Nanobody variants against acyl carrier protein

The target is acyl carrier protein: MSTTDTTTTPGTTDTKGSTRMTLDDVKKVLVHAVAAEAGVAPAELATDRPFTDYGLDSMAALSVGMEIEDVCGLADPPVDLLWDHPTVDTLAEALWKLMNAEPVAATAAADGLR

The starting nanobody binder, numbered sequentially along its chain: QWQLVESGGGLVQAGGSLRLSCTASGFPIRFFLMGWYRQTAGNEREWVALIFGDGGPLYADSVKGRFTISRDNAKNTVYLQMNSLKPEDTAVYYCTALDIDGRDLRRYRYWGQGTPVTVSS

Modelled complex:
């Protein structure tokens, strides 16, 4: 390790840039999760259309939530986020903000499942 | 019994390359989200790369352009090609599999035993 020597405490900035998903990464995860639940290929999923255009129901929302928890490291993501943010574009931004928030209820979502 | 077995770890000089392999037994990987995570002592496990069933890859920013994940469903194996290695890549690397096609609330995530990688300066 070169310029970030052991005397420099890794701040949120250093950790954020090296290990966390970007907004585009979160979008890609969501596209795959939603497409799987909707029974379409990921390439066929428009990121700016409501999930209801693809026939998603409450059981599909649970499945998407579990994939988000597993892949994105969010503990207990609110299932109602899909209904509050009904497109991949808006939901990804909401999730990305939760992943990068200061320690609030969402801190456990990133690491606290262990 | 379902198993993931990693191999290919070792000691390498900075700037060098390694190729990790992860072979699954007991299940076909084609229906799984496959990936690699890594962990240093005293720290939490961190994401490195994922590969979806359709072959689409996803990488952590710290490894983009240097690491390549791929899958060979016929060999039931996932690979991580690691180029331009840096001392900060030193970690135990874990293969993982997640069943993303199930509607079963008891989703299964499987981990391998880990393969250590040491990058010396």
């Amino acid at each position: 390790m070169s310029t970030t020597d052991t005397t420099t405490t890794p701040g949120t900035t250093d950790t954020k840039g090296s290990t966390r998903m970007t907004l585009d990464d979160v979008k890609k995860v969501l596209v795959h999760a939603v497409a799987a639940e909707a029974g379409v290929a990921p390439a066929e999923l428009a990121t700016d259309r409501p999930f209801t255009d693809y026939g998603l129901d409450s059981m599909a929302a649970l499945s998407v939530g579990m994939e988000i928890e597993d892949v994105c490291g969010l503990a207990d993501p609110p299932v109602d986020l899909l209904w509050d943010h009904p497109t991949v574009d808006t939901l990804a931004e909401a999730l990305w903000k939760l992943m990068n928030a200061e320690p609030v209820a969402a801190t456990a979502a990133a690491d606290g499942l262990r | 019994q379902w198993q993931l077995v990693e191999s290919g770890g070792g000691l390498v000089q900075a700037g060098g390359s390694l190729r990790l392999s992860c072979t699954a037994s007991g299940f076909p990987i084609r229906f799984f989200l496959m990936g690699w995570y890594r962990q240093t002592a005293g720290n939490e496990r961190e994401w490195v790369a994922l590969i979806f069933g359709d072959g689409g890859p996803l990488y952590a920013d710290s490894v983009k352009g240097r690491f390549t994940i791929s899958r060979d469903n016929a060999k039931n194996t996932v690979y991580l090609q690691m180029n331009s290695l840096k001392p900060e890549d030193t970690a135990v690397y874990y293969c993982t599999a997640l069943d993303i096609d199930g509607r079963d609330l008891r989703r299964y995530r499987y981990w391998g035993q880990g393969t250590p990688v040491t990058v010396s300066s």

All structures here, and all verdicts on whether a change strengthens, weakens or preserves binding, are computed rather than measured.

G102S gives a small hydroxyl side chain to a glycine in the binder's CDR3. The starting design cannot be placed reliably on the target, so the glycine's contacts are unknown. Is this variant predicted to gain or lose affinity compared with the start?

Prediction: Neither; affinity stays about the same. The variant cannot be placed reliably either, so there are no contacts to interpret. The change is set aside.

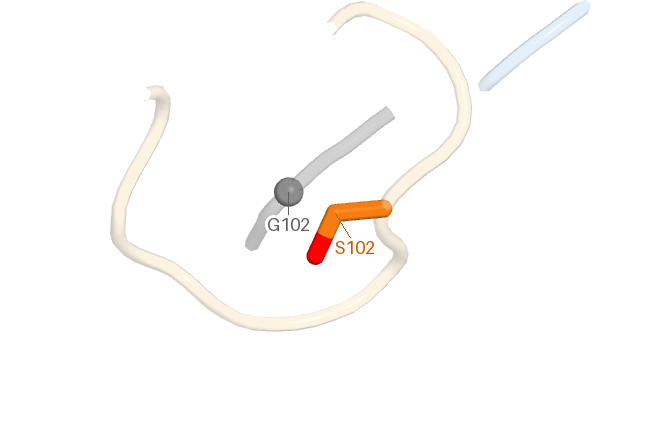
Close-up of G102S, with the old side chain gray and the new one orange; target residues are blue in these views, but none is near enough to appear here. In every panel, a dashed line is a polar contact in that particular model; some don't hold up in repeat predictions, and the text doesn't count them.

F52T replaces an aromatic ring in the binder's CDR2, its partners likewise unknown, with a small polar side chain. Claim: this variant and the starting design are expected to bind about equally. True or false?

Prediction: False; the variant binds worse. Its placement is still uncertain, so contacts cannot explain the loss, though a large nonpolar side chain may be useful here. The starting design stays.

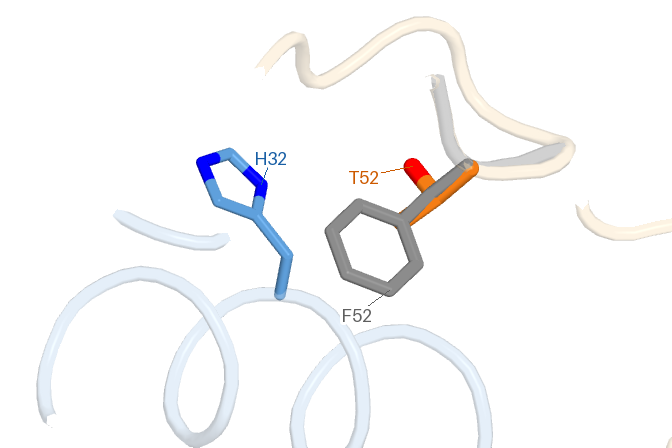
F52T beside target H32, with the old binder laid onto the new pose.

L105Y puts a larger, aromatic side chain in place of a leucine in the binder's CDR3, for which no contacts can be assigned in the starting design. Should we expect it to leave binding intact, or alter it?

Prediction: It leaves binding about intact. The tyrosine finds no lasting partner on the target, which may be why it makes little difference. The leucine is retained.

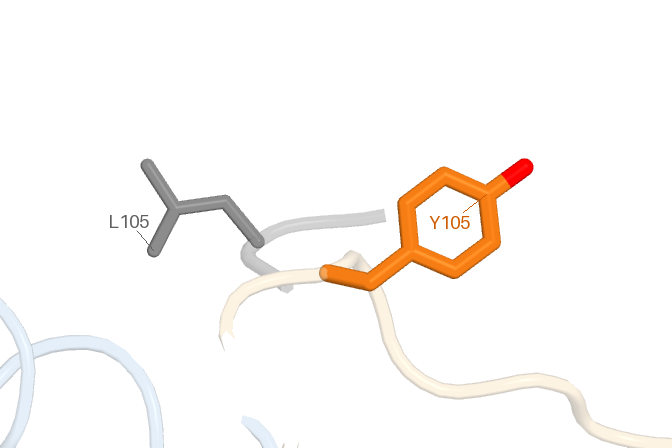
L105Y, with the old binder overlaid on the new pose and no target residue near enough to draw.

G56D adds a negatively charged side chain to the binder's CDR2, at a glycine whose position against the target is unresolved. Does this variant gain or lose predicted affinity compared with the starting design?

Prediction: It gains affinity, by a large margin. The binder now takes a well-defined position, where D56 forms a salt bridge with target K28 and both hydrogen bonds to and rests against target H32. A carboxylate suits this pair, a positive lysine and a histidine that can donate a hydrogen bond, and it probably anchors CDR2. G56D is carried forward as the best design so far.

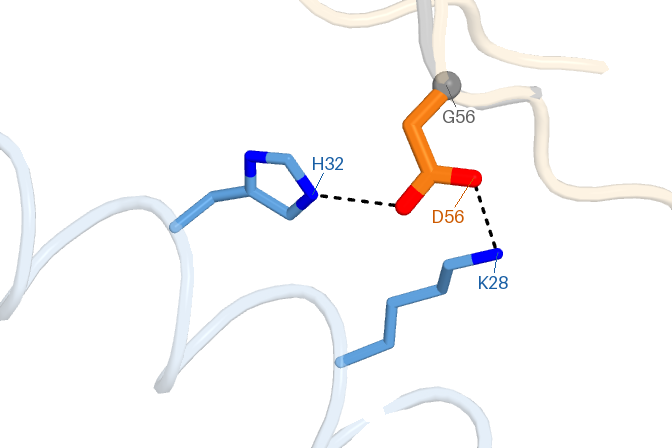
G56D with target K28 and H32, the old binder laid onto the new pose.

D56Q exchanges that binder aspartate, the partner of target K28 and H32, for a longer, neutral amide. Claim: this variant and the best design so far have about equal predicted affinity. True or false?

Prediction: False; the variant binds worse. Q56 still lies against target H32, but makes neither the salt bridge nor the hydrogen bond. The binder shifts, and although its D54 picks up a hydrogen bond to H32, its F52 and P57 lose target K28 and its L33 loses target V71. The negative charge seems to help hold this loop against K28. D56 stays.

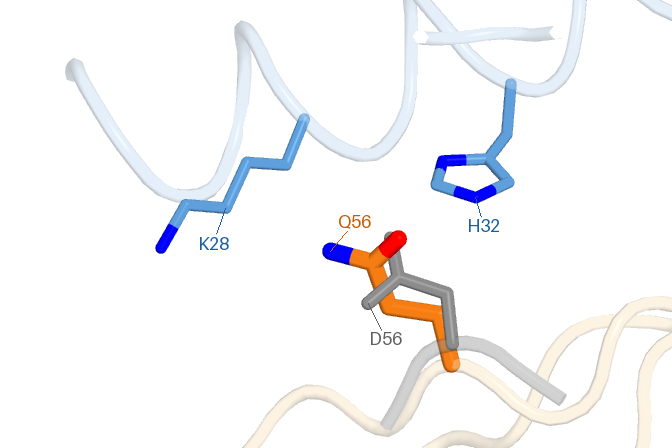
D56Q with target K28 and H32.

G53K places a long, positive side chain in the binder's CDR2, at a glycine that has no consistent contact with the target. Should we expect binding to hold steady, or to change?

Prediction: It changes for the better. The lysine has no consistent target contact either. The binder moves, losing the packing of its L33 and L98 against target V71 and of its W47 against target D25, so the contacts do not explain the gain. Replacing a flexible glycine might steady the loop, but that is conjecture. G53K is kept, making G56D+G53K the best design so far.

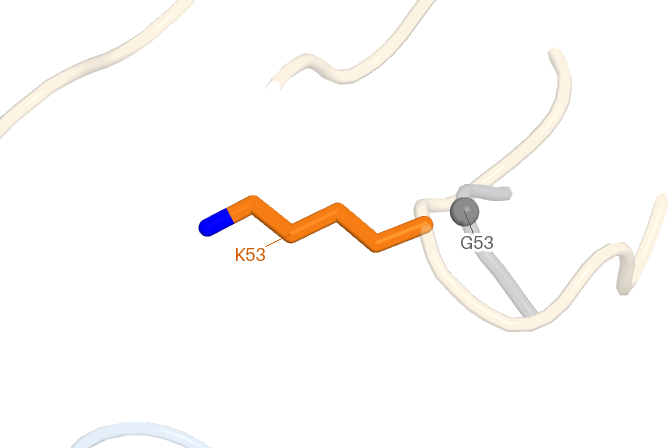
G53K, with no target residue close enough to draw.

Y59R swaps a tyrosine in the binder's CDR2, which only grazes target D25, for a positively charged arginine. Is affinity expected to rise or fall relative to the best design so far?

Prediction: Neither; affinity is roughly conserved. Arginine could in principle pair with target D25, but it settles on no target residue. The binder shifts and its D56 stops packing against target H32, at no evident cost. Position 59 appears peripheral, and the change is not kept.

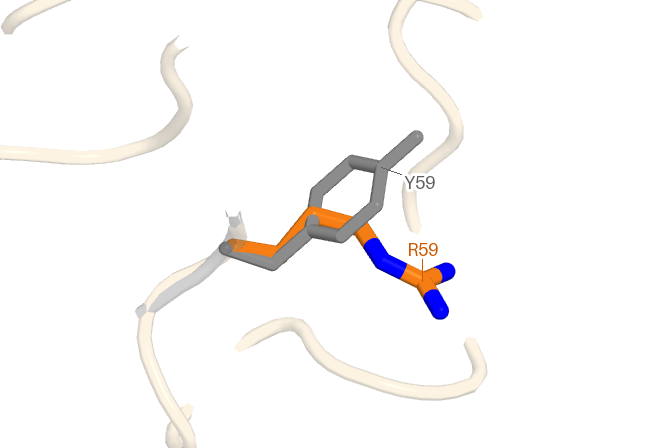
Y59R, with no target residue near enough to be shown.

F52M puts a flexible methionine in the binder's CDR2, where the phenylalanine ring now lies against K28, V29 and H32 on a target helix. Claim: this variant is modelled to bind about as well as the best design so far. True or false?

Prediction: False; the variant binds far worse. M52 reaches target V29 and H32 but not K28. As the binder shifts, its CDR3 gains contacts with target S63 and D70, and its D61 moves away from the like charge of target D25, yet these do not compensate. A flat, rigid ring probably fits this helix surface better than a flexible chain. F52 stays.

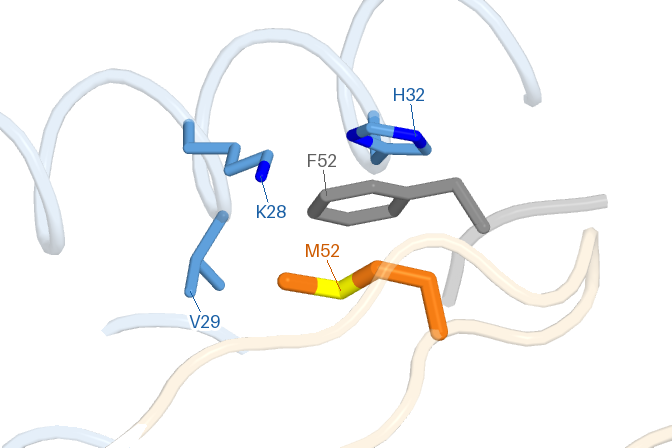
F52M with target K28, V29 and H32.

F52L replaces the same binder ring, which covers target K28, V29 and H32, with a branched nonpolar side chain. Should we expect this to preserve binding, or alter it?

Prediction: It alters binding, much for the worse. The binder no longer has a dependable position on the target, so no contacts can be given for the leucine. Hydrophobicity alone seems insufficient here, and the size and shape of the ring likely matter. The change is dropped.

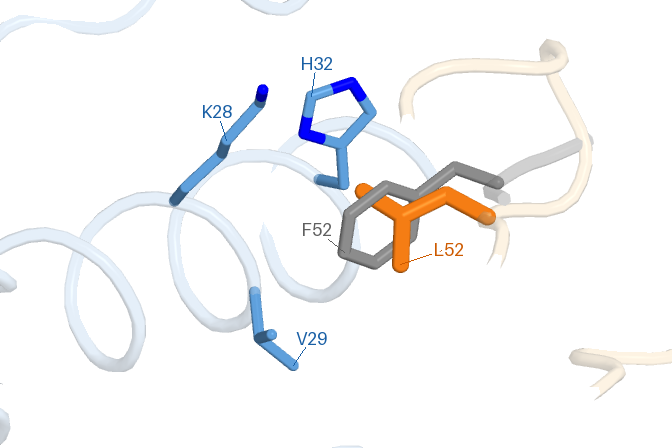
F52L with target K28, V29 and H32.

G102S is now made on the G56D+G53K binder, where this CDR3 glycine lightly brushes target M59, L62, S63 and M66. Does the variant gain or lose computed affinity against the best design so far?

Prediction: It gains affinity. S102 hydrogen bonds to target E37, whose carboxylate is a natural acceptor for a hydroxyl. The binder resettles, bringing its I100 and L105 against target S63 and its W47 back against target D25. The same change made little difference in the starting design, perhaps because serine can help only once CDR2 holds the binder in place. It is kept, so the best design so far is G56D+G53K+G102S.

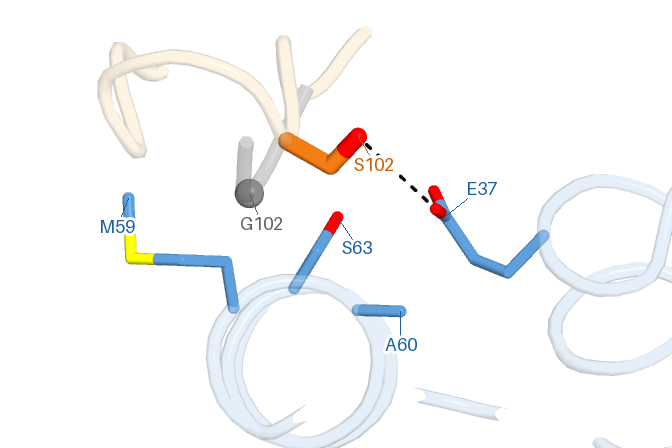
G102S with target E37, M59, A60 and S63, the old binder overlaid on the new pose.

F52Y adds a hydroxyl to the binder's CDR2 ring that sits against target K28, V29 and H32. Claim: this variant and the best design so far are predicted to bind about equally. True or false?

Prediction: False; the variant binds far worse. Y52 keeps only target H32. The displaced binder gains a salt bridge from its K64 to target D25, but its Y37, W47 and I100 lose their contacts with target V71, D25 and S63, respectively. The site may lack the room or the polar partner that a hydroxyl needs, which would explain why even another aromatic residue cannot stand in. F52 is retained.

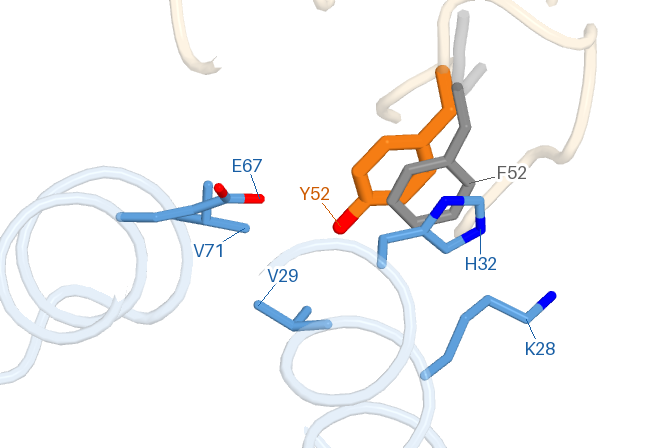
F52Y with target K28, V29, H32, E67 and V71.

R107P introduces proline into the binder's CDR3, replacing an arginine that lies along target M66 and D70 and forms a salt bridge with D70. Should we expect binding to stay as it is, or to change?

Prediction: It changes greatly for the worse. P107 touches target M66 but not D70, and the binder shifts so that its L105 leaves target S63. The missing salt bridge is a likely cause, and proline's constraint on the backbone may add to the cost. R107 stays.

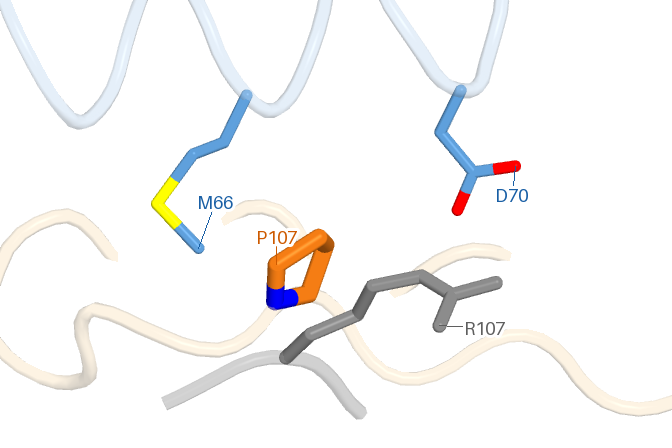
R107P with target M66 and D70.

R107H replaces that binder arginine, with its packing against target M66 and its salt bridge to target D70, with a shorter, mostly neutral ring. Is the variant predicted to gain or lose affinity compared with the best design so far?

Prediction: It loses affinity, though less than with proline. The binder shifts, with H107 still against target M66 and now hydrogen bonded to D70. A neutral hydrogen bond probably makes up only in part for a pair of opposite charges. The change is set aside.

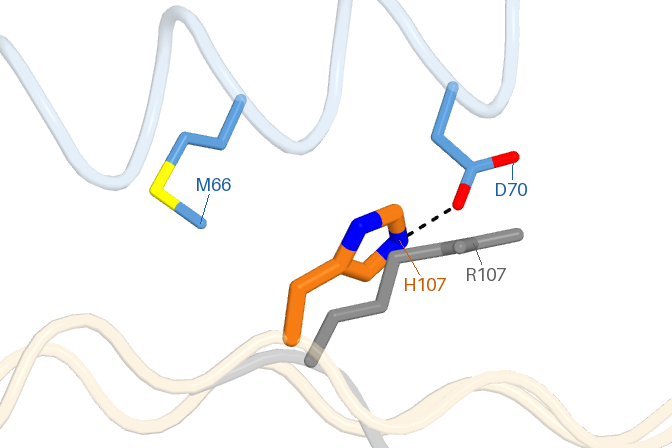
R107H with target M66 and D70.

F31L trades a phenylalanine in the binder's CDR1, which has no regular partner on the target, for a smaller leucine. Claim: this variant is expected to bind about as well as the best design so far. True or false?

Prediction: True; they bind about equally. Leucine makes no lasting contact either, so the position probably lies outside the interface. The change is not carried forward.

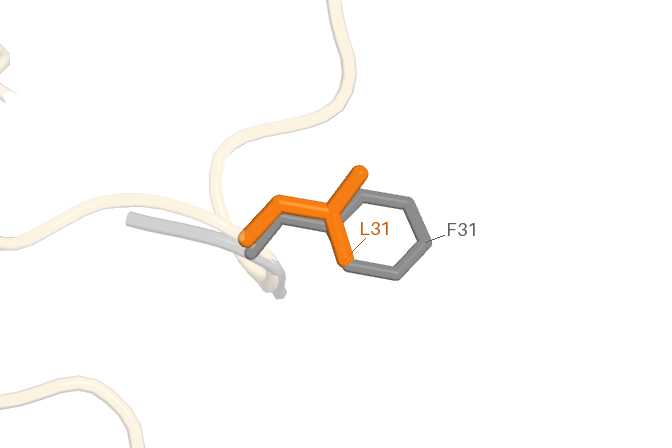
F31L, with no target residue close enough to appear.

L105Y is now made on the best design so far, where this binder CDR3 leucine nestles among M59, L62, S63 and M66 on a target helix. Should we expect it to leave binding intact, or alter it?

Prediction: It alters binding, much for the worse. Y105 holds on to target M59 alone. The binder moves, its I100 losing target M66 and its Y37 losing a hydrogen bond to the backbone of target V71. Tyrosine is probably too bulky or too polar for this largely hydrophobic patch. The starting design may have tolerated it because there was no settled fit to disturb. L105 stays.

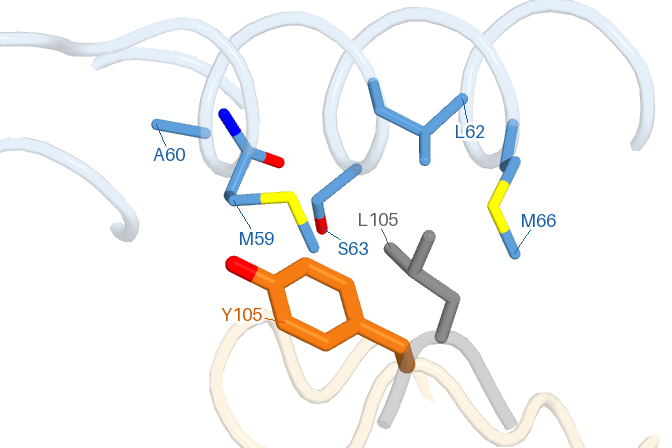
L105Y with target M59, A60, L62, S63 and M66.

R107K substitutes lysine, also positively charged, for the binder's CDR3 arginine that rests on target M66 and pairs with target D70. Does predicted affinity rise or fall relative to the best design so far?

Prediction: Neither; affinity is about conserved. K107 keeps the salt bridge to target D70 but not the arginine's packing. Binder Y37 and R109 also lose their hydrogen bonds to the target backbone, and binder W47 loses target D25, with little net effect. Set beside proline and histidine, lysine suggests that positive charge is what matters most here. With no clear gain, R107 is retained.

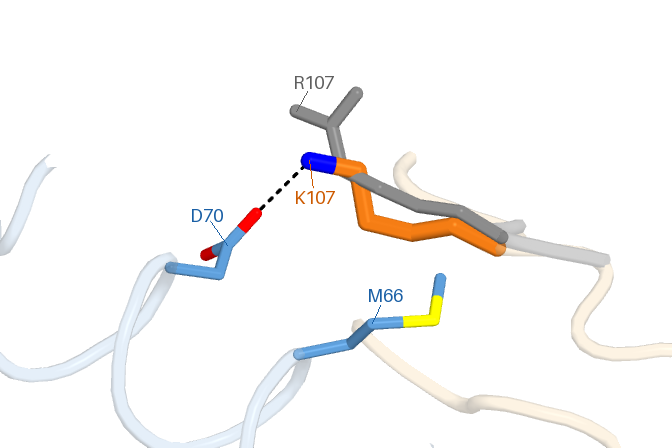
R107K with target M66 and D70.

The best design overall is G53K+G56D+G102S, which has a confidently modelled interface and is predicted to bind far better than the start: QWQLVESGGGLVQAGGSLRLSCTASGFPIRFFLMGWYRQTAGNEREWVALIFKDGDPLYADSVKGRFTISRDNAKNTVYLQMNSLKPEDTAVYYCTALDIDSRDLRRYRYWGQGTPVTVSS

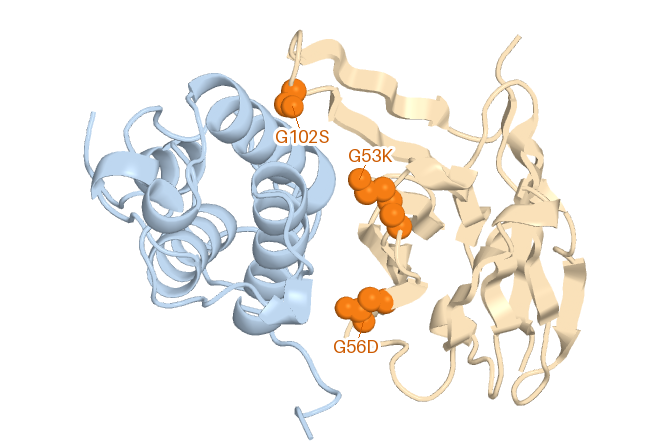
The whole final complex, with the target pale blue, the binder pale orange and the side chains that differ from the start as orange spheres.

The predictions favor a binder that engages two helical stretches of this target. Against target K28, V29 and H32, they favor phenylalanine at binder position 52 and a negatively charged aspartate at 56. Against the stretch from target M59 to D70, they favor a nonpolar leucine at binder position 105 and a positive arginine or lysine at 107 to pair with D70. With CDR2 in place, they also favor serine at binder position 102, which reaches target E37, and they prefer lysine to glycine at 53 for reasons the contacts do not reveal. Binder Y37, W47, P57, L58, L98, I100 and R109 add to the modelled interface, and binder D61 sits near the like charge of target D25, but none of these was varied.

Binder positions 31 and 59 tolerate the changes tried. The predictions argue against threonine, methionine, leucine or tyrosine at 52, against tyrosine in the hydrophobic patch that 105 occupies, and against giving up the charge at either 56 or 107.